Q: What is the target here, and what is the starting binder?
Target, a bacterial protein called YjdM C-terminal domain-containing protein (possibly one domain of it): MWKDAHGNVLQDGDTVTLIKDLKVKGSSSVLKVGTKVKNIRLVEGDHDIDCRIDGFGSMQLKSEFVKKV
Starting binder, a nanobody of 126 residues: EVQLVESGGGLVQPGGSLRLSCAASGRPISTLNMAWFRQAPGQEREFVAGINAEDEVKLYADSVRGRFTNSRDNSKNTLYLQMNSLRAEDTAVYYCAAAENEDGYLGSEPSDFDYWGQGTLVTVSS

Predicted structure:
């Protein structure tokens, strides 16, 4: 069972926001707290959120760094 | 000085799998942003997958999303690329790259990386 940083259950297709800055450069900006990430996919492993963020591409993040919207 | 040595390349059929290794020396990989790039003949190096030093985020090229998994084993100071569902267009020399995490941000351009391996050839052909 996948849970966000606050213990809310996550499901495929959810929208989340980042609760911390992530050290990634994009074409014009960096990933900041509050960045909205739509249509997540949950995967097995330490980086359990598979997503795509415009300007940054495809990535895998940790569910502990997000909160469900 | 960081040194990187890739291994695990070879010939594989379409739909097959291959695991690449990048053995690092000189510094713990936990202090390095690391990535895989690839270069097909006549093409520029293209970003494949990256992981930041803090192990917070993994980046992937859209063309490999869901097929390739970047991972690392700090106790062996080694970065891995698990490649599944391989296609002919994945044929390339694969390079391991590393950067000191001085500004703290993982990039995806060759100019973002300071250290490079010599490459390992992956050929996907029937």
């Amino acid at each position: 069972m996948w849970k966000d940083a606050h213990g809310n259950v996550l499901q495929d297709g959810d929208t989340v926001t980042l609760i911390k800055d992530l050290k990634v450069k994009g074409s014009s900006s960096v990933l900041k707290v509050g960045t909205k990430v739509k249509n997540i996919r949950l995967v097995e492993g330490d980086h359990d959120i598979d997503c795509r963020i415009d300007g940054f591409g495809s990535m895998q993040l940790k569910s502990e760094f997000v909160k469900k919207v | 000085e960081v040194q990187l040595v890739e291994s695990g390349g070879g010939l594989v059929q379409p739909g097959g799998s291959l695991r690449l290794s990048c053995a690092a020396s000189g510094r713990p990989i936990s202090t390095l942003n690391m990535a895989w790039f690839r270069q097909a003949p006549g093409q520029e190096r293209e970003f494949v997958a990256g992981i930041n030093a803090e192990d917070e985020v993994k980046l992937y090229a859209d063309s490999v999303r869901g097929r390739f998994t970047n991972s690392r084993d700090n106790s062996k100071n080694t970065l891995y690329l698990q490649m599944n569902s391989l296609r002919a267009e994945d044929t390339a020399v694969y390079y391991c790259a590393a950067a000191e995490n001085e500004d703290g941000y993982l990039g995806s351009e060759p100019s973002d990386f300071d250290y490079w391996g010599q490459g390992t050839l992956v050929t996907v052909s029937s």

A: The target is a small domain, and the binder is a single antibody domain, numbered here straight along its chain. All structures and binding effects described here come from computer models, and no experiment has tested them.

Q: What does the site look like, and how does the starting design sit on it?

A: The site combines strands with neighboring loops. It has a greasy patch (the target's V24, M59 and L61), a group of lysines (K20, K23, K25, K62) and some acidic and polar residues. In the binder's CDR2, E54 and E56 form salt bridges with K23 and K20, while V57 and L59 pack against the greasy patch. Just beyond, framework residues D62 and R65 pair with the target's R52 and D50. In CDR3, Y105 lies against K23, V24, K25 and V30, and L106 pairs backbone to backbone with K23 and K25.

Q: The first round is D55T, in CDR2. What does D55 do, and what does the swap change?

A: The backbone of D55 hydrogen-bonds to the target's H47 and K62. With threonine, predicted affinity is far lower, so the working design stays as it is. The model no longer settles on a reliable placement. Threonine still has a backbone, so the likelier loss is aspartate's negative charge, which suits a lysine-rich surface.

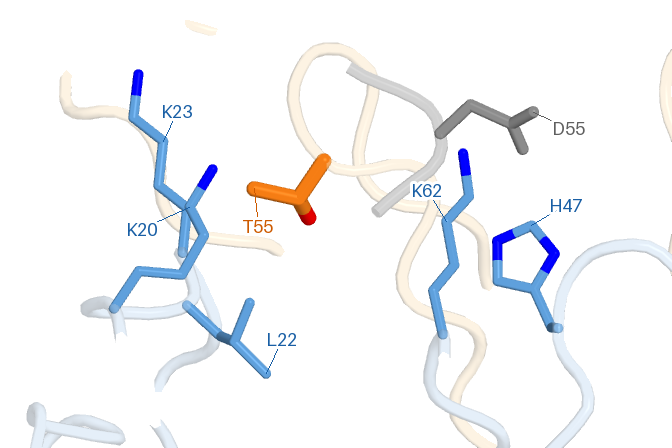
Close-up of D55T laid onto the earlier design's pose: old side chain gray, new one orange, target residues K20, L22, K23, H47 and K62 blue. These views use one predicted model apiece and draw its polar contacts as dashes; only those that persist from model to model count as bonds in the text.

Q: Next comes D112W, late in CDR3. Is there much contact to lose?

A: Very little: D112 only grazes the target's K25. Even so, the swap is predicted to weaken binding greatly, and the working design is kept. No trustworthy pose emerges for W112. Tryptophan removes a negative charge near a lysine and adds a lot of bulk, and either could be to blame.

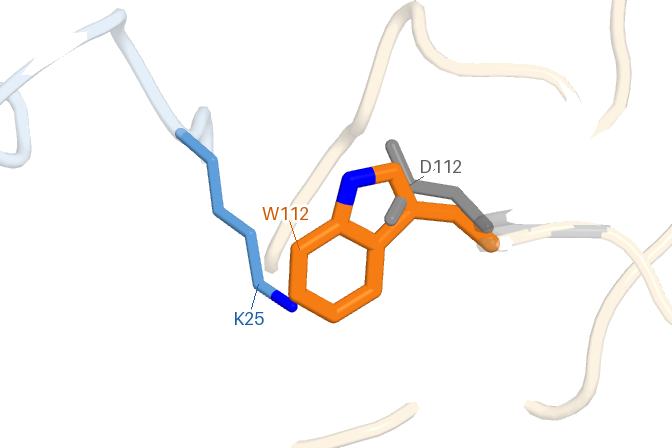
Close-up of D112W laid onto the earlier design's pose, with the target's K25.

Q: Then L106Y, in the middle of CDR3. What is leucine's role?

A: Its recorded contacts are all backbone: it pairs with K23 and K25 of the target. Tyrosine is a much poorer predicted binder, and L106 stays. The modeled interface loses its definition, so no new contacts can be read from it. A larger, more polar ring may disturb how this stretch of loop lies along the target.

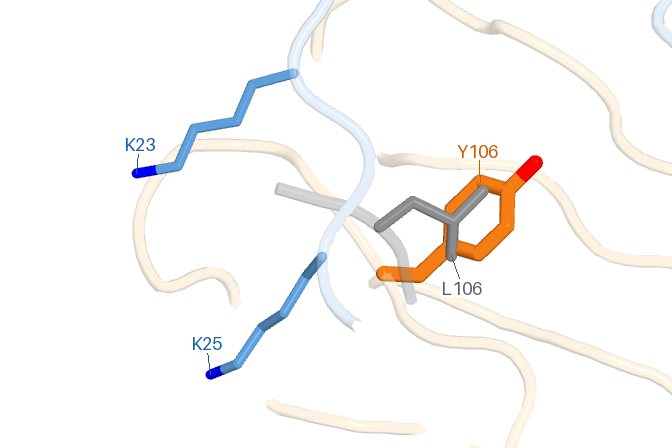
Close-up of L106Y, with the target's K23 and K25.

Q: What about G104Q, also in CDR3?

A: G104 makes only slight contact with the target's K23. The predicted effect is close to neutral, so the swap is not carried forward. Q104 finds no lasting partner on the target, though D55 now packs on F65. A longer polar side chain that gains no hold of its own would be expected to add little.

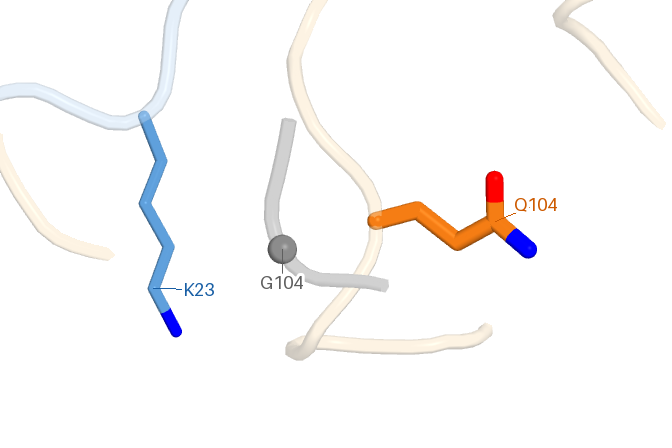
Close-up of G104Q, with the target's K23.

Q: Another CDR3 glycine is next: G107Y. Could tyrosine use the space better?

A: G107 just brushes the target's K25. The swap is predicted to bind far worse, and the glycine remains. Y107 does pack on K25, so the new contact evidently doesn't make up for some other cost. Glycine has no side chain, and a big ring here may force the loop out of a shape it needs.

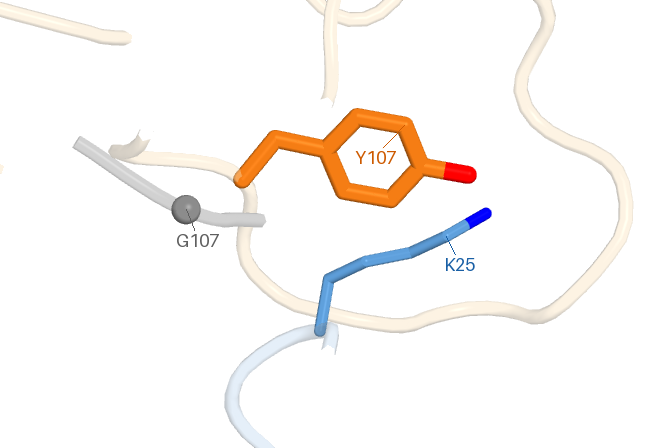
Close-up of G107Y, with the target's K25.

Q: Now L59F, back in CDR2. Both residues are greasy, so what is at stake?

A: L59 packs on the target's V24 and M59. With phenylalanine, the predicted effect is strongly negative, and the working design is unchanged. The model gives no dependable position for F59. Since both side chains are hydrophobic, size and shape are the likelier problem: the flat ring may not fit where leucine does.

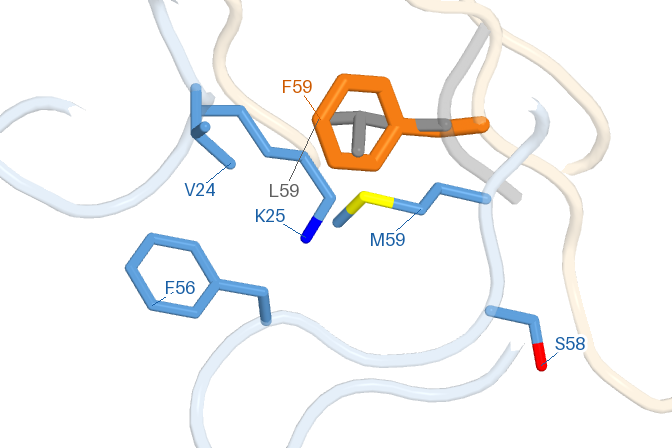
Close-up of L59F, with the target's V24, K25, F56, S58 and M59.

Q: Position 55 returns with D55Y. Does an aromatic residue do any better than threonine there?

A: The starting point is the same, with backbone hydrogen bonds to H47 and K62. Tyrosine is also predicted to weaken binding by a large margin, so D55 stays. Once more the placement is too uncertain to interpret. Like threonine, tyrosine lacks the negative charge, and it is far bulkier as well.

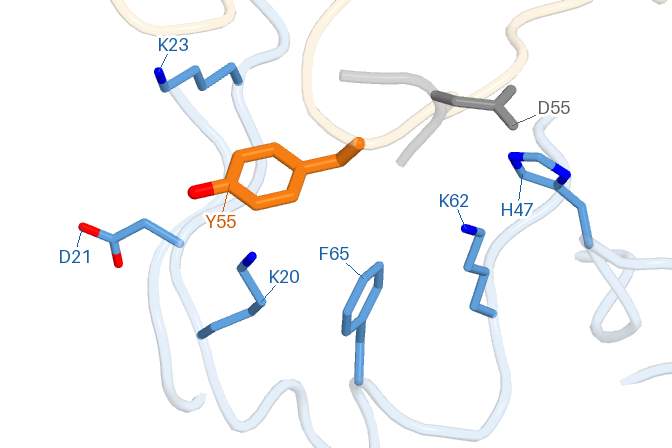
Close-up of D55Y laid onto the earlier design's pose, with the target's K20, D21, K23, H47, K62 and F65.

Q: L106M is a gentler swap in CDR3. Does the backbone pairing survive?

A: L106 pairs with both K23 and K25. Predicted affinity is lower with methionine, though the drop is smaller than with tyrosine, and leucine is kept. M106 still pairs with K25 but no longer with K23. Methionine is greasy too, but longer and more flexible, which may loosen the fit.

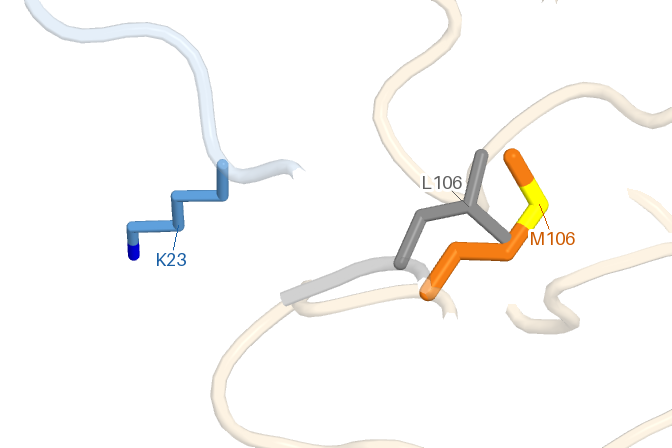
Close-up of L106M, with the target's K23.

Q: K58P puts a proline into CDR2. What is K58 holding?

A: K58 packs on the target's H47 and pairs backbone to backbone with Q60. The proline version is a far poorer predicted binder, and the working design keeps its lysine. The modeled complex is no longer well defined. Proline has no backbone N–H and is rigid, so it is a doubtful choice where the backbone pairs with a strand; the swap also removes lysine's long, charged side chain.

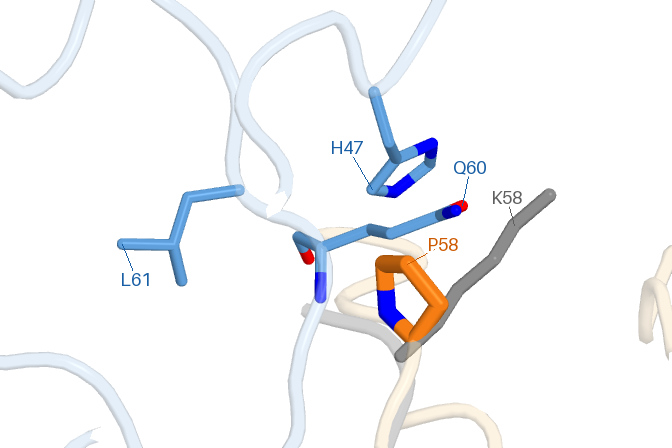
Close-up of K58P laid onto the earlier design's pose, with the target's H47, Q60 and L61.

Q: L106F tries an aromatic ring without tyrosine's hydroxyl. Does that help?

A: The leucine it replaces pairs with K23 and K25. Phenylalanine is predicted to bind worse, a plain loss but not one of the largest, and L106 stays. The backbone pairing is gone, and F106 makes only passing contact with V24, K25 and G26. As with tyrosine, the ring's size may be what disturbs the loop.

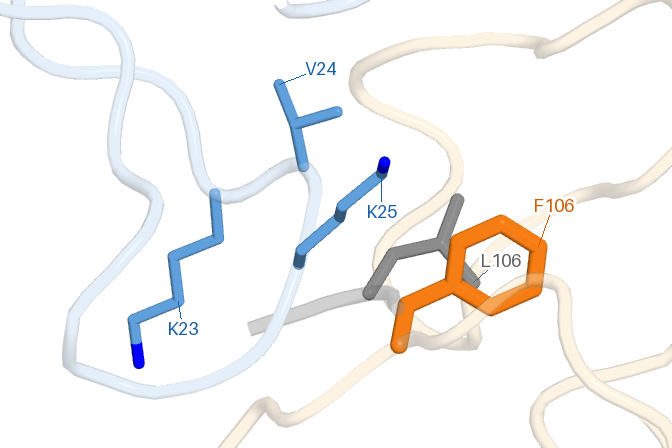
Close-up of L106F, with the target's K23, V24 and K25.

Q: E109K reverses a charge in CDR3. What does E109 touch?

A: Nothing on the target for any length of time. The swap is predicted to strengthen binding, and K109 joins the working design. Yet K109 has no lasting contact either, so the contacts do not explain the gain. With so many lysines on the target, simple charge attraction is not an obvious answer.

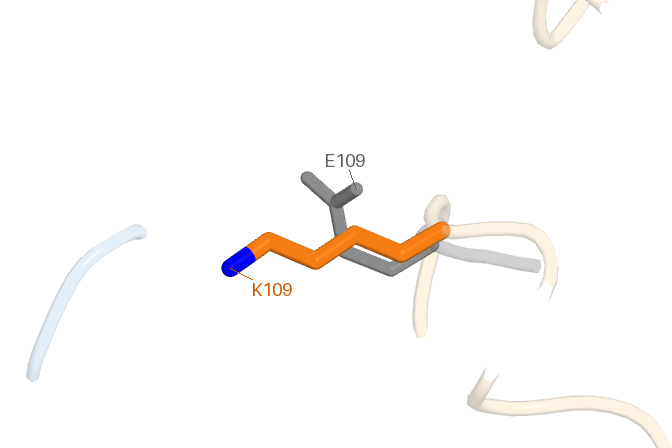
Close-up of E109K, where no target residue is close enough to be drawn.

Q: With K109 in place, L106P is tried. What happens to the CDR3 pairing?

A: L106 still pairs with K23 and K25 before the swap. Proline then brings a steep fall in predicted affinity, and the working design keeps leucine. No firm pose remains. The missing backbone N–H and the added rigidity are plausible reasons, given that this residue's contacts are made by its backbone.

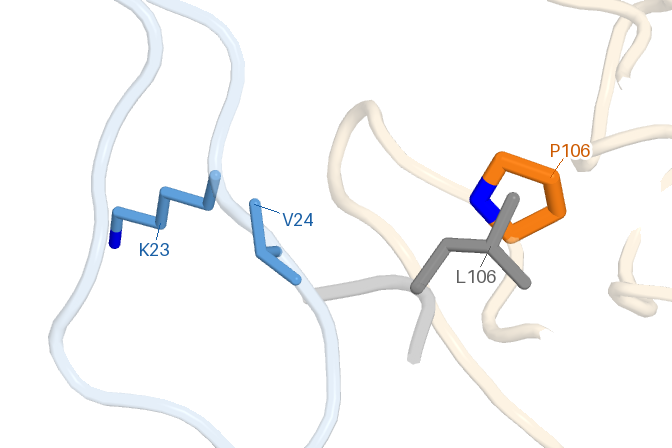
Close-up of L106P, with the target's K23 and V24.

Q: D55T is tested again, now alongside K109. Does the new background matter?

A: In this design D55 keeps its backbone bonds to H47 and K62 and adds a side-chain hydrogen bond to H47, although it also sits near the target's D46, a like charge. Threonine is again predicted to bind much worse, so D55 remains. The pose is lost as before. Relieving the tension with D46 evidently doesn't compensate for losing aspartate.

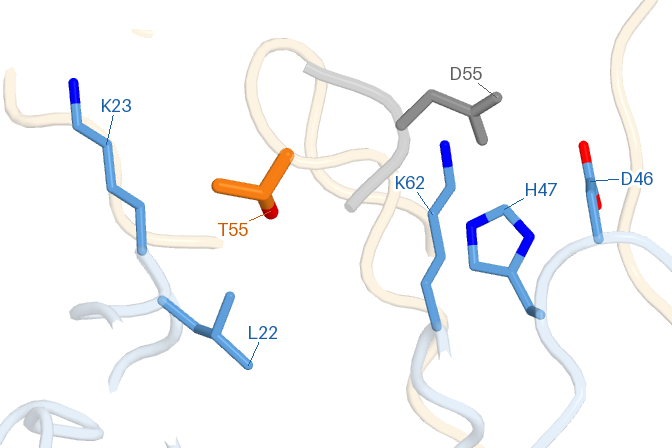
Close-up of D55T laid onto the earlier design's pose, with the target's L22, K23, D46, H47 and K62.

Q: K58T shortens the CDR2 lysine without adding proline's rigidity. Is that tolerated?

A: K58 packs on H47 and pairs with Q60. The predicted effect of threonine is heavily negative, and lysine stays. The model cannot place T58 with confidence. Threonine can still pair through its backbone, so the loss of lysine's length and positive charge is the natural suspect.

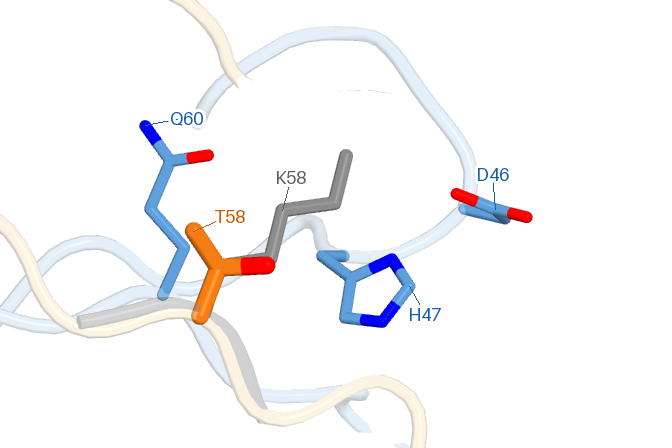
Close-up of K58T laid onto the earlier design's pose, with the target's D46, H47 and Q60.

Q: K58R keeps the charge at that position but changes its shape. What does it do?

A: The lysine's contacts are the same as before, with H47 and Q60. Arginine is a better predicted binder, and R58 enters the working design. It keeps both contacts. Nearby, V57 gains L22 but loses L61, and D55 loses its backbone bond to K62. The gain may come from arginine's broader, still positive head group, though the mixed changes around it leave that uncertain.

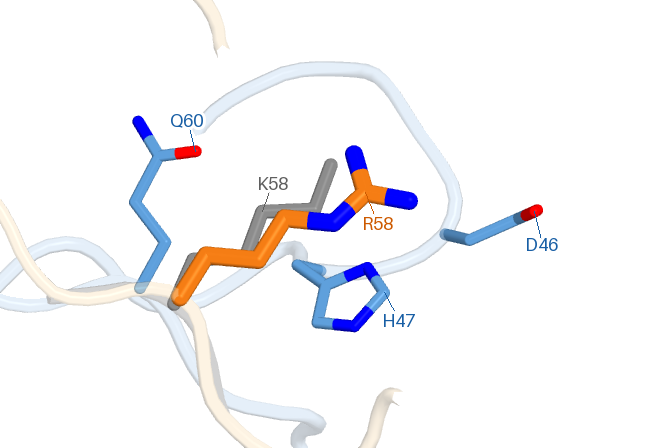
Close-up of K58R, with the target's D46, H47 and Q60.

Q: D55R reverses the charge beside the new arginine. How does that go?

A: D55 now bonds to H47 through both its backbone and its side chain. The swap is predicted to weaken binding severely, and the working design keeps D55. No confident placement is found for R55. A positive side chain near the target's lysines, and next to R58, is likely to be repelled.

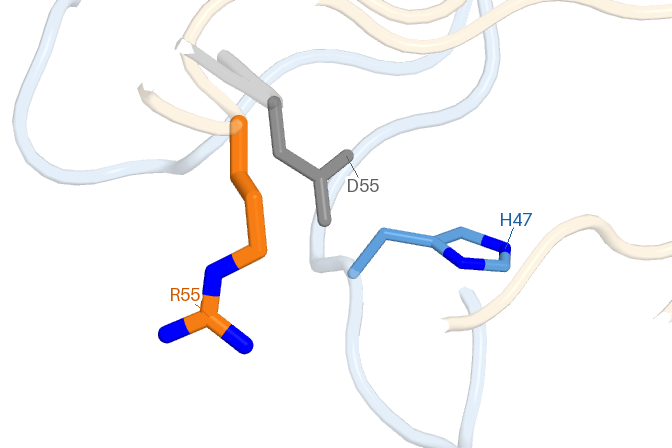
Close-up of D55R, with the target's H47.

Q: That is the last round. Which design comes out best?

A: The one carrying E109K and K58R, with a predicted affinity far higher than the starting design's.
Final binder: EVQLVESGGGLVQPGGSLRLSCAASGRPISTLNMAWFRQAPGQEREFVAGINAEDEVRLYADSVRGRFTNSRDNSKNTLYLQMNSLRAEDTAVYYCAAAENEDGYLGSKPSDFDYWGQGTLVTVSS

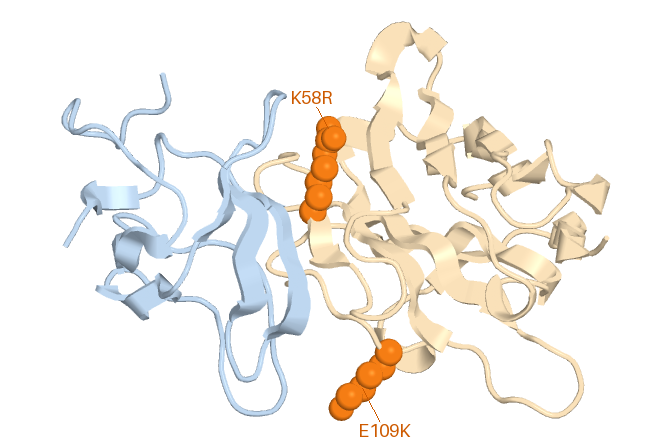
The whole final complex, target pale blue and binder pale orange, with the side chains that differ from the start as orange spheres.

Q: So what does this target seem to want from a binder?

A: The predictions favor a CDR2 that stays close to what it is. Position 55 wants aspartate: threonine, tyrosine and arginine all fail there, and none carries its negative charge. Position 58 wants a long, positive side chain, with arginine ahead of lysine and both threonine and proline poor. Position 59 favors leucine over the one alternative tried, phenylalanine. The salt bridges from E54, E56, D62 and R65, and the packing of V57 and Y105, look sensible to keep, but no swap tests them directly.

In CDR3, leucine at 106 outperforms methionine, phenylalanine, tyrosine and proline, so the predictions favor protecting its backbone pairing with K23 and K25. They also advise against bulk at 107 and against tryptophan at 112, where the final model shows D112 in a salt bridge with K25. Position 104 looks tolerant of glutamine. Lysine at 109 helps for reasons the contacts don't reveal, so it is a result to note and not yet a rule to apply elsewhere.